# Mutations in a minibinder against a YgjP-like metallopeptidase domain

A phenylalanine on a surface loop marks this site on the YgjP-like metallopeptidase domain-containing protein from Arcobacteraceae. An 84-residue minibinder was modelled against it, and each variant was compared with the baseline, meaning the best design up to that point. All structures and binding effects described here were computed rather than measured.

Target sequence: MSFQIEINEKIVTVKLENRKNMKHCYMRILKDDLIQIRANAYFTIYDAKKLVEKKLDWIEASIKKLSKNLIKEDEFLYLGEIRKLDDFKIKNLDLFYKKEIQKILPIFLEEFSSKMQLFPTSLSFRKNKRTWGSCNYKNGLNFNILLMKFPIEVMKYVIVHELAHIKHKNHSRDFWSLVAVYCPNYKEIERNFKNFL

Starting binder: MHLDPREVREIIRLARLWAAGRPSEGPSVAEALERVRRFLEGFIALMAEAARRGEPFPLSPEQREALSLGNQLFERLLEARARQ

Co-folded model of the target and the binder:
Amino acid sequence: MSFQIEINEKIVTVKLENRKNMKHCYMRILKDDLIQIRANAYFTIYDAKKLVEKKLDWIEASIKKLSKNLIKEDEFLYLGEIRKLDDFKIKNLDLFYKKEIQKILPIFLEEFSSKMQLFPTSLSFRKNKRTWGSCNYKNGLNFNILLMKFPIEVMKYVIVHELAHIKHKNHSRDFWSLVAVYCPNYKEIERNFKNFL
Amino acid sequence: MHLDPREVREIIRLARLWAAGRPSEGPSVAEALERVRRFLEGFIALMAEAARRGEPFPLSPEQREALSLGNQLFERLLEARARQ
């Protein structure tokens, strides 16, 4: 059974799936246009409509978050915004990100290295599936080219984080105290940022 | 631009004096600190410029040694200044 609602100027389908052995009602947002409700055999379409109305703010926020993560085939993320590949004449997105980070990140690295008085021994860039940056035992820094997807404040945070490793090799209280001096909003950035890697 | 070979050698010399426990044979803590800071900042500026141009920035073994020893010396100099 299903019905439709309008969320953020978009038609969203709500599917009700009744299950005999369910104790609780569960709502999941599967796509930006699809909501699933799983409930016991007595849960009606009318109950589903009331649940959606009760949770509308949560549903709208969740769909908005999902829509931000959906990239069309002719689009890409650049500095926190969705852009069109054709507007930038991009043939190879990874190469574009690498060229862009090589131009942009060194400017901020020079600024923060001087402010913090912490000096790396090398700078390199690569695509990485697991980390946004690293600091090796010789204080060489590596940064993920995919940082170019996100707002500049994310890049600045990662720079401060890796520079702080020159002084504090683990994520101790002293490490985070140092990061907080140069990036006081780091907790907010980490909360939002970890959902994108 | 390139790292000045004389500055590279001077950084290594200062670092070795401090490692040998002979800092009095060199400049004051304040003078050494400023010299090492200037060298390290100059290195970062050259590395950043090469990266922006998409150019390699290869380092000789001596330049790598100066950078490594310079970083270590900078930290020791900061500690020495804090104790004065």

The binder's second and third helices surrounded that phenylalanine, target Phe119, with Leu40, Glu41, Ile44 and Phe74. Helix 2 also lay along the target helix bearing Pro106, Glu110 and Ser114.

## F43Q

The predicted effect of F43Q on binding was unfavorable. Binder Phe43, in helix 2, had rested against target Thr121, and with glutamine there the binder could not be placed reliably. A polar amide may have been a poor substitute in the packing around the ring.

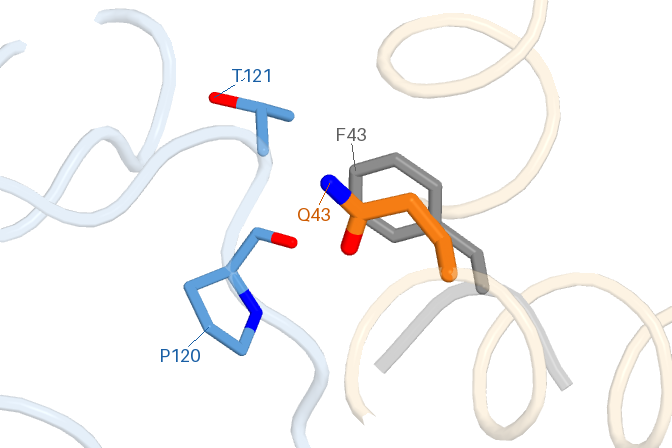
F43Q beside target Pro120 and Thr121, with the old side chain in gray, the new one in orange and target residues in blue. Here and below, any dashes link polar atoms that lie close in one sampled model; some don't hold up in repeat predictions, and the text doesn't count them.

## E41L and L67H

Modelled binding after E41L and L67H was reduced. Binder Glu41 had hydrogen-bonded to target Ser114 and Gln117 while leaning on Phe119, and binder Leu67, in helix 3, had touched target Thr121. No dependable pose emerged. Either the loss of hydrogen-bonding atoms or the more polar histidine could have been responsible.

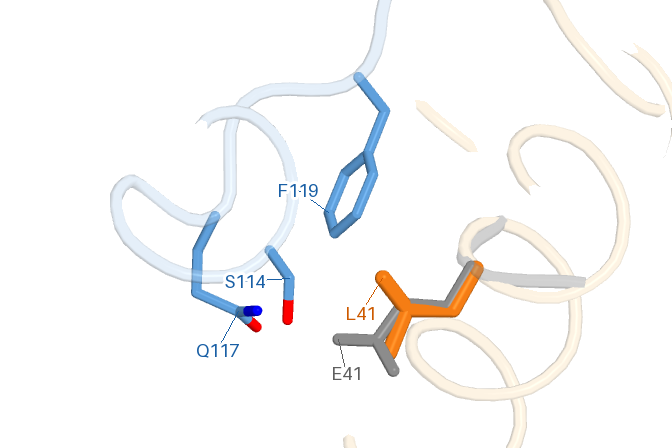
E41L with target Ser114, Gln117 and Phe119, the variant overlaid on the earlier pose.

## E41V and A45R

The variant with E41V and A45R was predicted to associate far less readily than the baseline. Valine could not make the hydrogen bonds of binder Glu41, while arginine replaced a helix 2 alanine that had only grazed target Glu110. Despite the prospect of pairing opposite charges, the binder's placement was uncertain, and the two effects could not be separated.

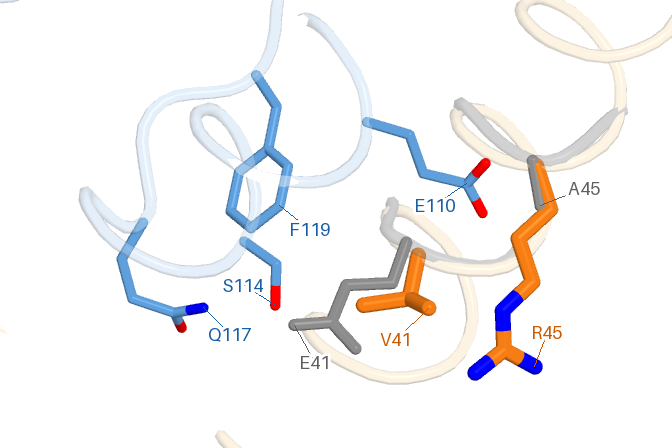
E41V and A45R overlaid on the earlier pose, with target Glu110, Ser114, Gln117 and Phe119.

## R37Q and A45R

With R37Q and A45R, computed binding weakened. Binder Arg37, in helix 2, had lain against target Gln117, but neither new side chain held a lasting contact. The binder shifted, and its Glu41 lost the hydrogen bond to Gln117. That loosening may explain the cost, though neither mutation was tested alone.

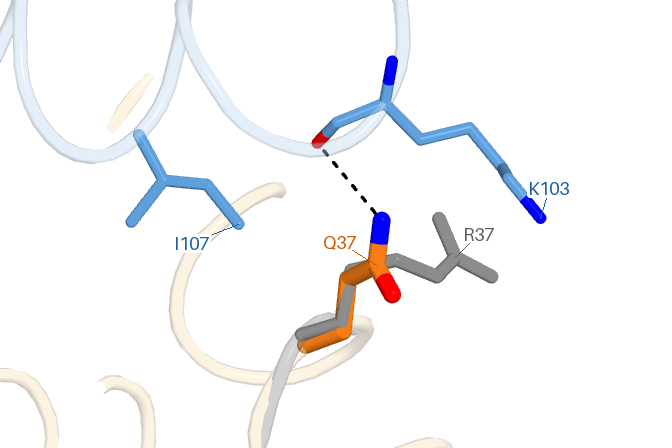
R37Q with target Lys103 and Ile107, the old binder overlaid on the new pose.

## P27A

P27A had an unfavorable effect on predicted binding. This binder loop position made no consistent contact with the target as proline or alanine, so contacts did not explain the result. Proline's restricted backbone may have helped the loop keep its shape.

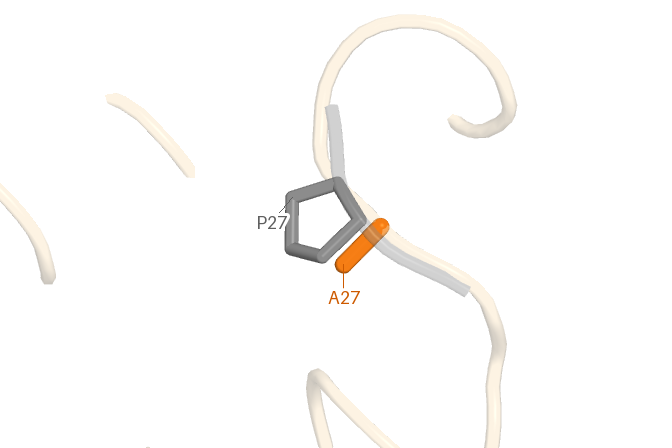
P27A, with no target residue near enough to draw.

## E41Y and A48M

After E41Y and A48M, expected binding was greatly reduced, and no reliable pose was found. Tyrosine replaced the binder carboxylate that had bridged target Ser114 and Gln117. Methionine added bulk to helix 2 where the small Ala48 had met target Pro106. Either could have spoiled the close approach of the helices.

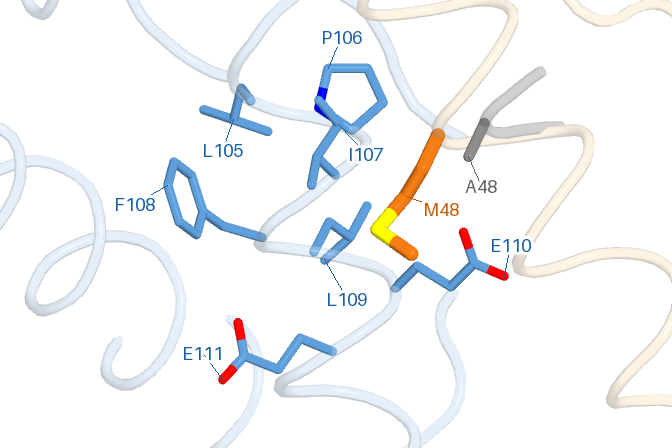
A48M overlaid on the earlier pose, with target Leu105 through Glu111.

## R52W

The R52W variant was modelled as associating much less readily than the baseline. Binder Arg52, in helix 2, had stretched across target Lys103, Pro106 and Ile107 and formed a salt bridge with Glu110. Tryptophan left the pose unresolved, perhaps because a rigid, neutral ring supplied neither the flexible reach nor the charge.

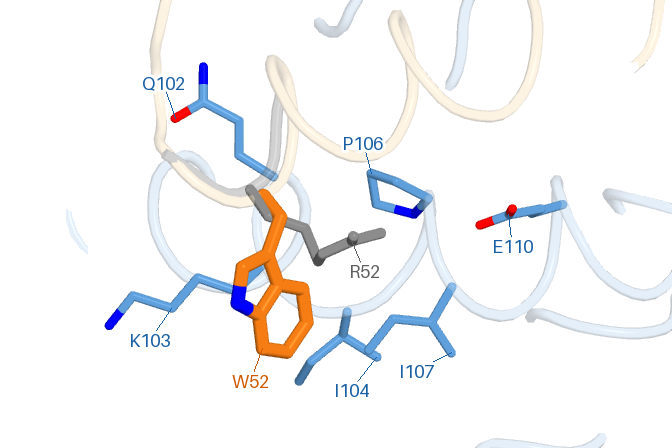
R52W overlaid on the earlier pose, with target residues including Lys103, Pro106, Ile107 and Glu110.

## F43M

With F43M, predicted binding weakened sharply. The binder gave up the ring that had met target Thr121 and no longer had a trustworthy pose. Methionine is also nonpolar, so hydrophobicity alone seemed insufficient among these neighbors. The starting design remained the baseline.

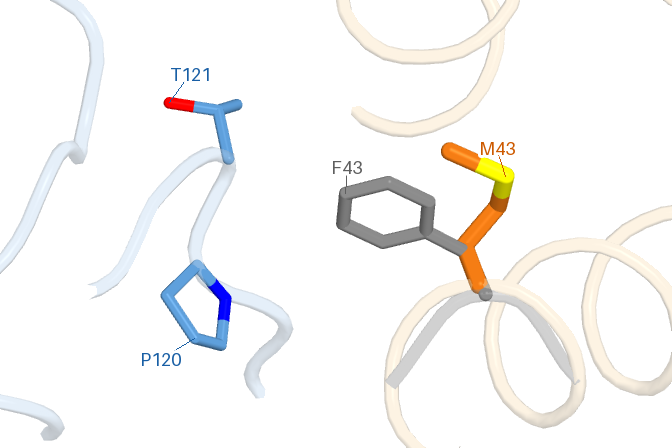
F43M overlaid on the earlier pose, with target Pro120 and Thr121.

## F74L

The computed effect of F74L on binding was favorable. Leucine in helix 3 kept the phenylalanine's contacts with target Gln117 and Phe119. In addition, binder Ile44 reached target Leu109, and binder Asn71 settled against Phe119. The smaller side chain probably let the helices seat more closely. F74L was carried forward.

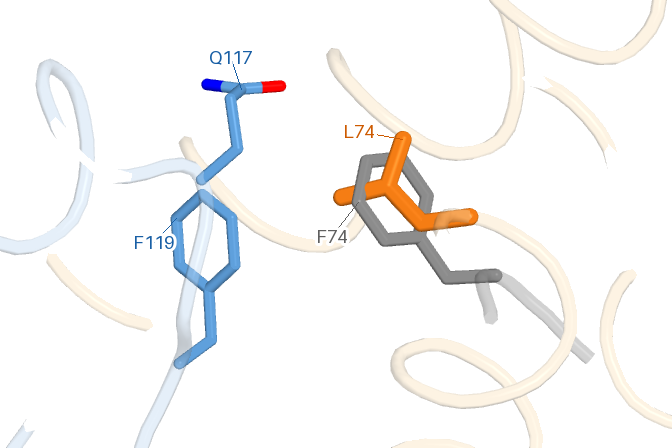
F74L beside target Gln117 and Phe119.

## E41L

Predicted binding after E41L alone was reduced. The binder's leucine still touched target Ser114 and Phe119, but the hydrogen bonds to Ser114 and Gln117 were gone. Nonpolar contact apparently could not replace them, in keeping with the earlier paired mutations that removed Glu41.

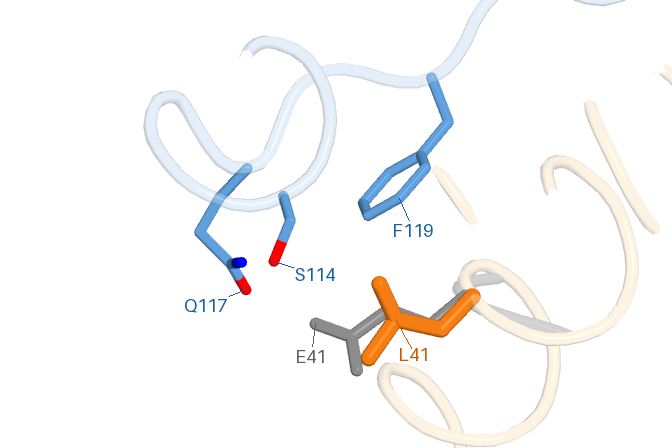
E41L beside target Ser114, Gln117 and Phe119.

## L67F

The L67F variant was expected to bind less readily than the baseline. Where binder Leu67 had met only target Thr121, the ring also reached Phe119 and Pro120, and binder Met47 gained contact with Thr121. However, binder Asn71 lost its packing against Phe119. The added bulk may have disturbed the fit of helix 3 even while touching more of the target.

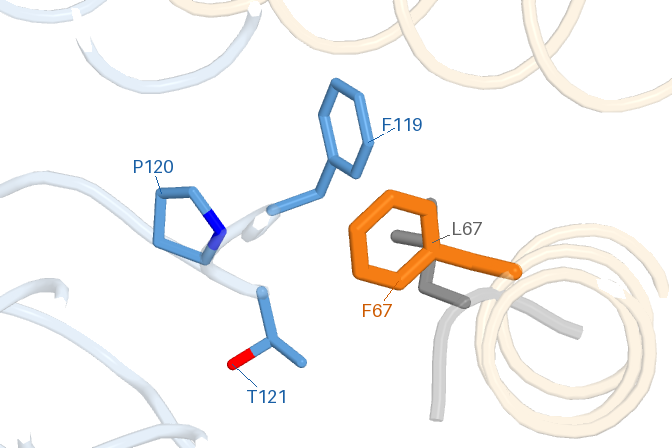
L67F beside target Phe119, Pro120 and Thr121.

## F43M and L67V

With F43M and L67V together, modelled binding improved greatly. Binder Met43 made no lasting target contact, but Val67 touched target Phe119 as well as Thr121, and binder Met47 also reached Thr121.

F43M alone had been very costly in the starting design. Both original side chains had met Thr121, so shrinking them together may have allowed repacking around it. L67V was never tested alone, and F74L was now present too, so neither new mutation could take the credit. Both joined the baseline.

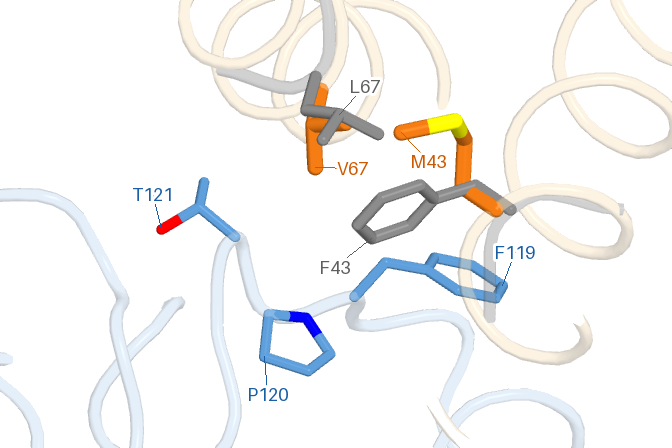
F43M and L67V beside target Phe119, Pro120 and Thr121.

## N71L

N71L had a strongly unfavorable effect on predicted binding. Binder Asn71, in helix 3, had touched target Phe119 and hydrogen-bonded to its backbone. With leucine, no convincing pose remained. Although similar in size, leucine cannot make that bond and would probably leave a backbone polar group covered without a partner.

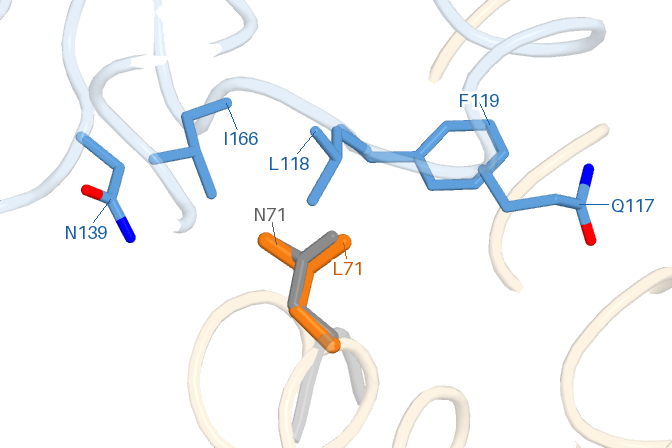
N71L overlaid on the earlier pose, with target Gln117, Leu118, Phe119, Asn139 and Ile166.

## I44Y

Computed binding after I44Y was reduced. Binder Ile44, in helix 2, had nestled among target Leu109, Glu110, Phe119 and Pro120. Tyrosine instead met Glu110 and Glu111 in a different pose, suggesting that the ring was too large for the mostly nonpolar space the isoleucine had filled.

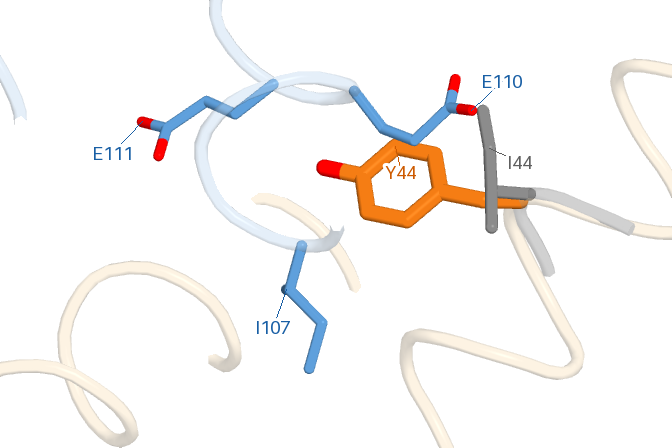
I44Y with target Ile107, Glu110 and Glu111, the old binder overlaid on the new pose.

## Q63E

The Q63E variant was predicted to associate more readily than the baseline. Neither residue at this position in binder helix 3 kept contact with the target, so the cause was unclear. Longer-range electrostatics or helix stabilization might have contributed. Q63E was carried forward.

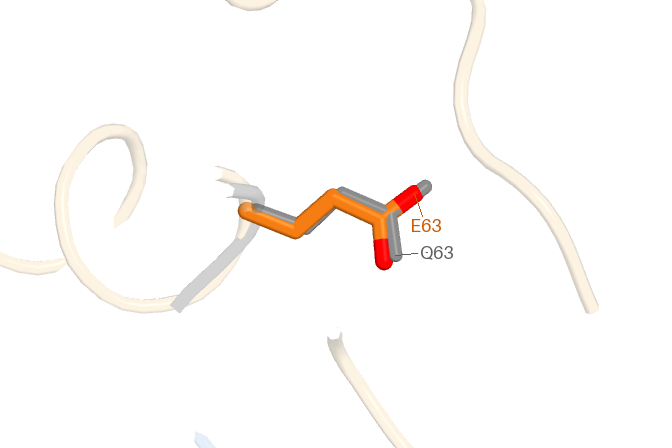
Q63E, with no target residue near enough to draw.

## M47H

With M47H, expected binding held about steady. Binder Met47, in helix 2, had lain along target Pro120, Thr121, Ser122 and Leu123, whereas histidine hydrogen-bonded to Glu110 in a shifted pose. Binder Arg37 now touched target Ile107, and the backbone of binder Gln84 hydrogen-bonded to target Arg83. These contacts may have offset the lost packing. The baseline kept Met47.

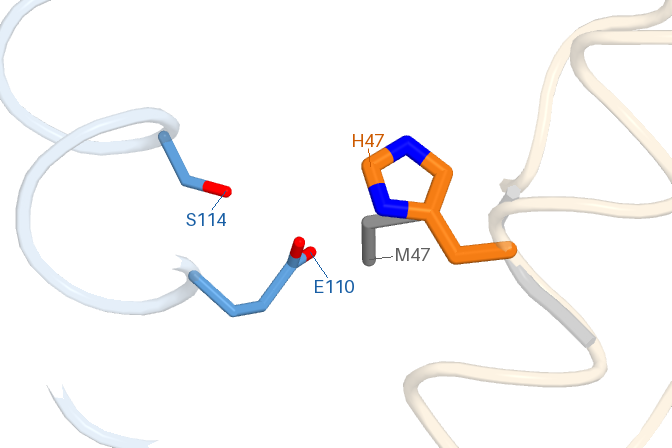
M47H with target Glu110 and Ser114, the old binder overlaid on the new pose.

## The design with F43M, Q63E, L67V and F74L

The best design overall carried these four mutations and was predicted to bind far better than the start.

Final binder: MHLDPREVREIIRLARLWAAGRPSEGPSVAEALERVRRFLEGMIALMAEAARRGEPFPLSPEEREAVSLGNQLLERLLEARARQ

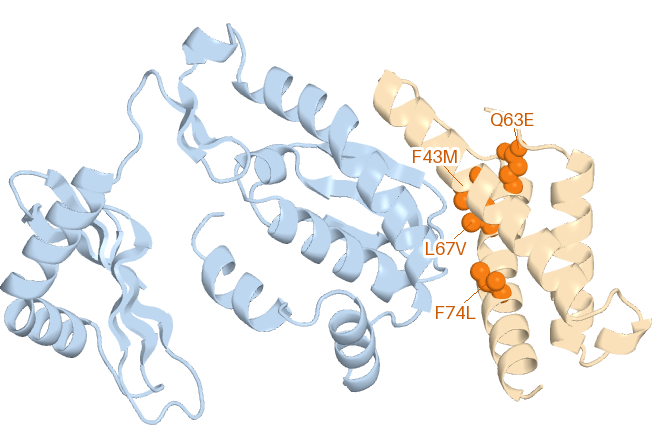
The whole final complex, with the target in pale blue, the binder in pale orange and the mutated side chains as orange spheres.

## What this target wants from a binder

The predictions favored a snug nonpolar surround for target Phe119, supplied by binder Leu40, Ile44 and Leu74, together with two polar anchors. These were binder Glu41, bonded to target Ser114 and Gln117, and binder Asn71, bonded to the Phe119 backbone. Near target Thr121, they favored binder Val67 combined with Met43, with Met47 along the adjoining strand, although histidine there did about as well. Target Pro106 was covered by the binder's small Ala48 and Ala51 and its long, flexible Arg52. Away from direct contact, binder Pro27 and Glu63 were preferred.

The predictions argued against nonpolar replacements for either anchor, against the large aromatics tried at binder positions 44, 52 and 67, and against replacing Phe43 in isolation. Around this loop, they rewarded a close fit with moderately sized side chains over added bulk.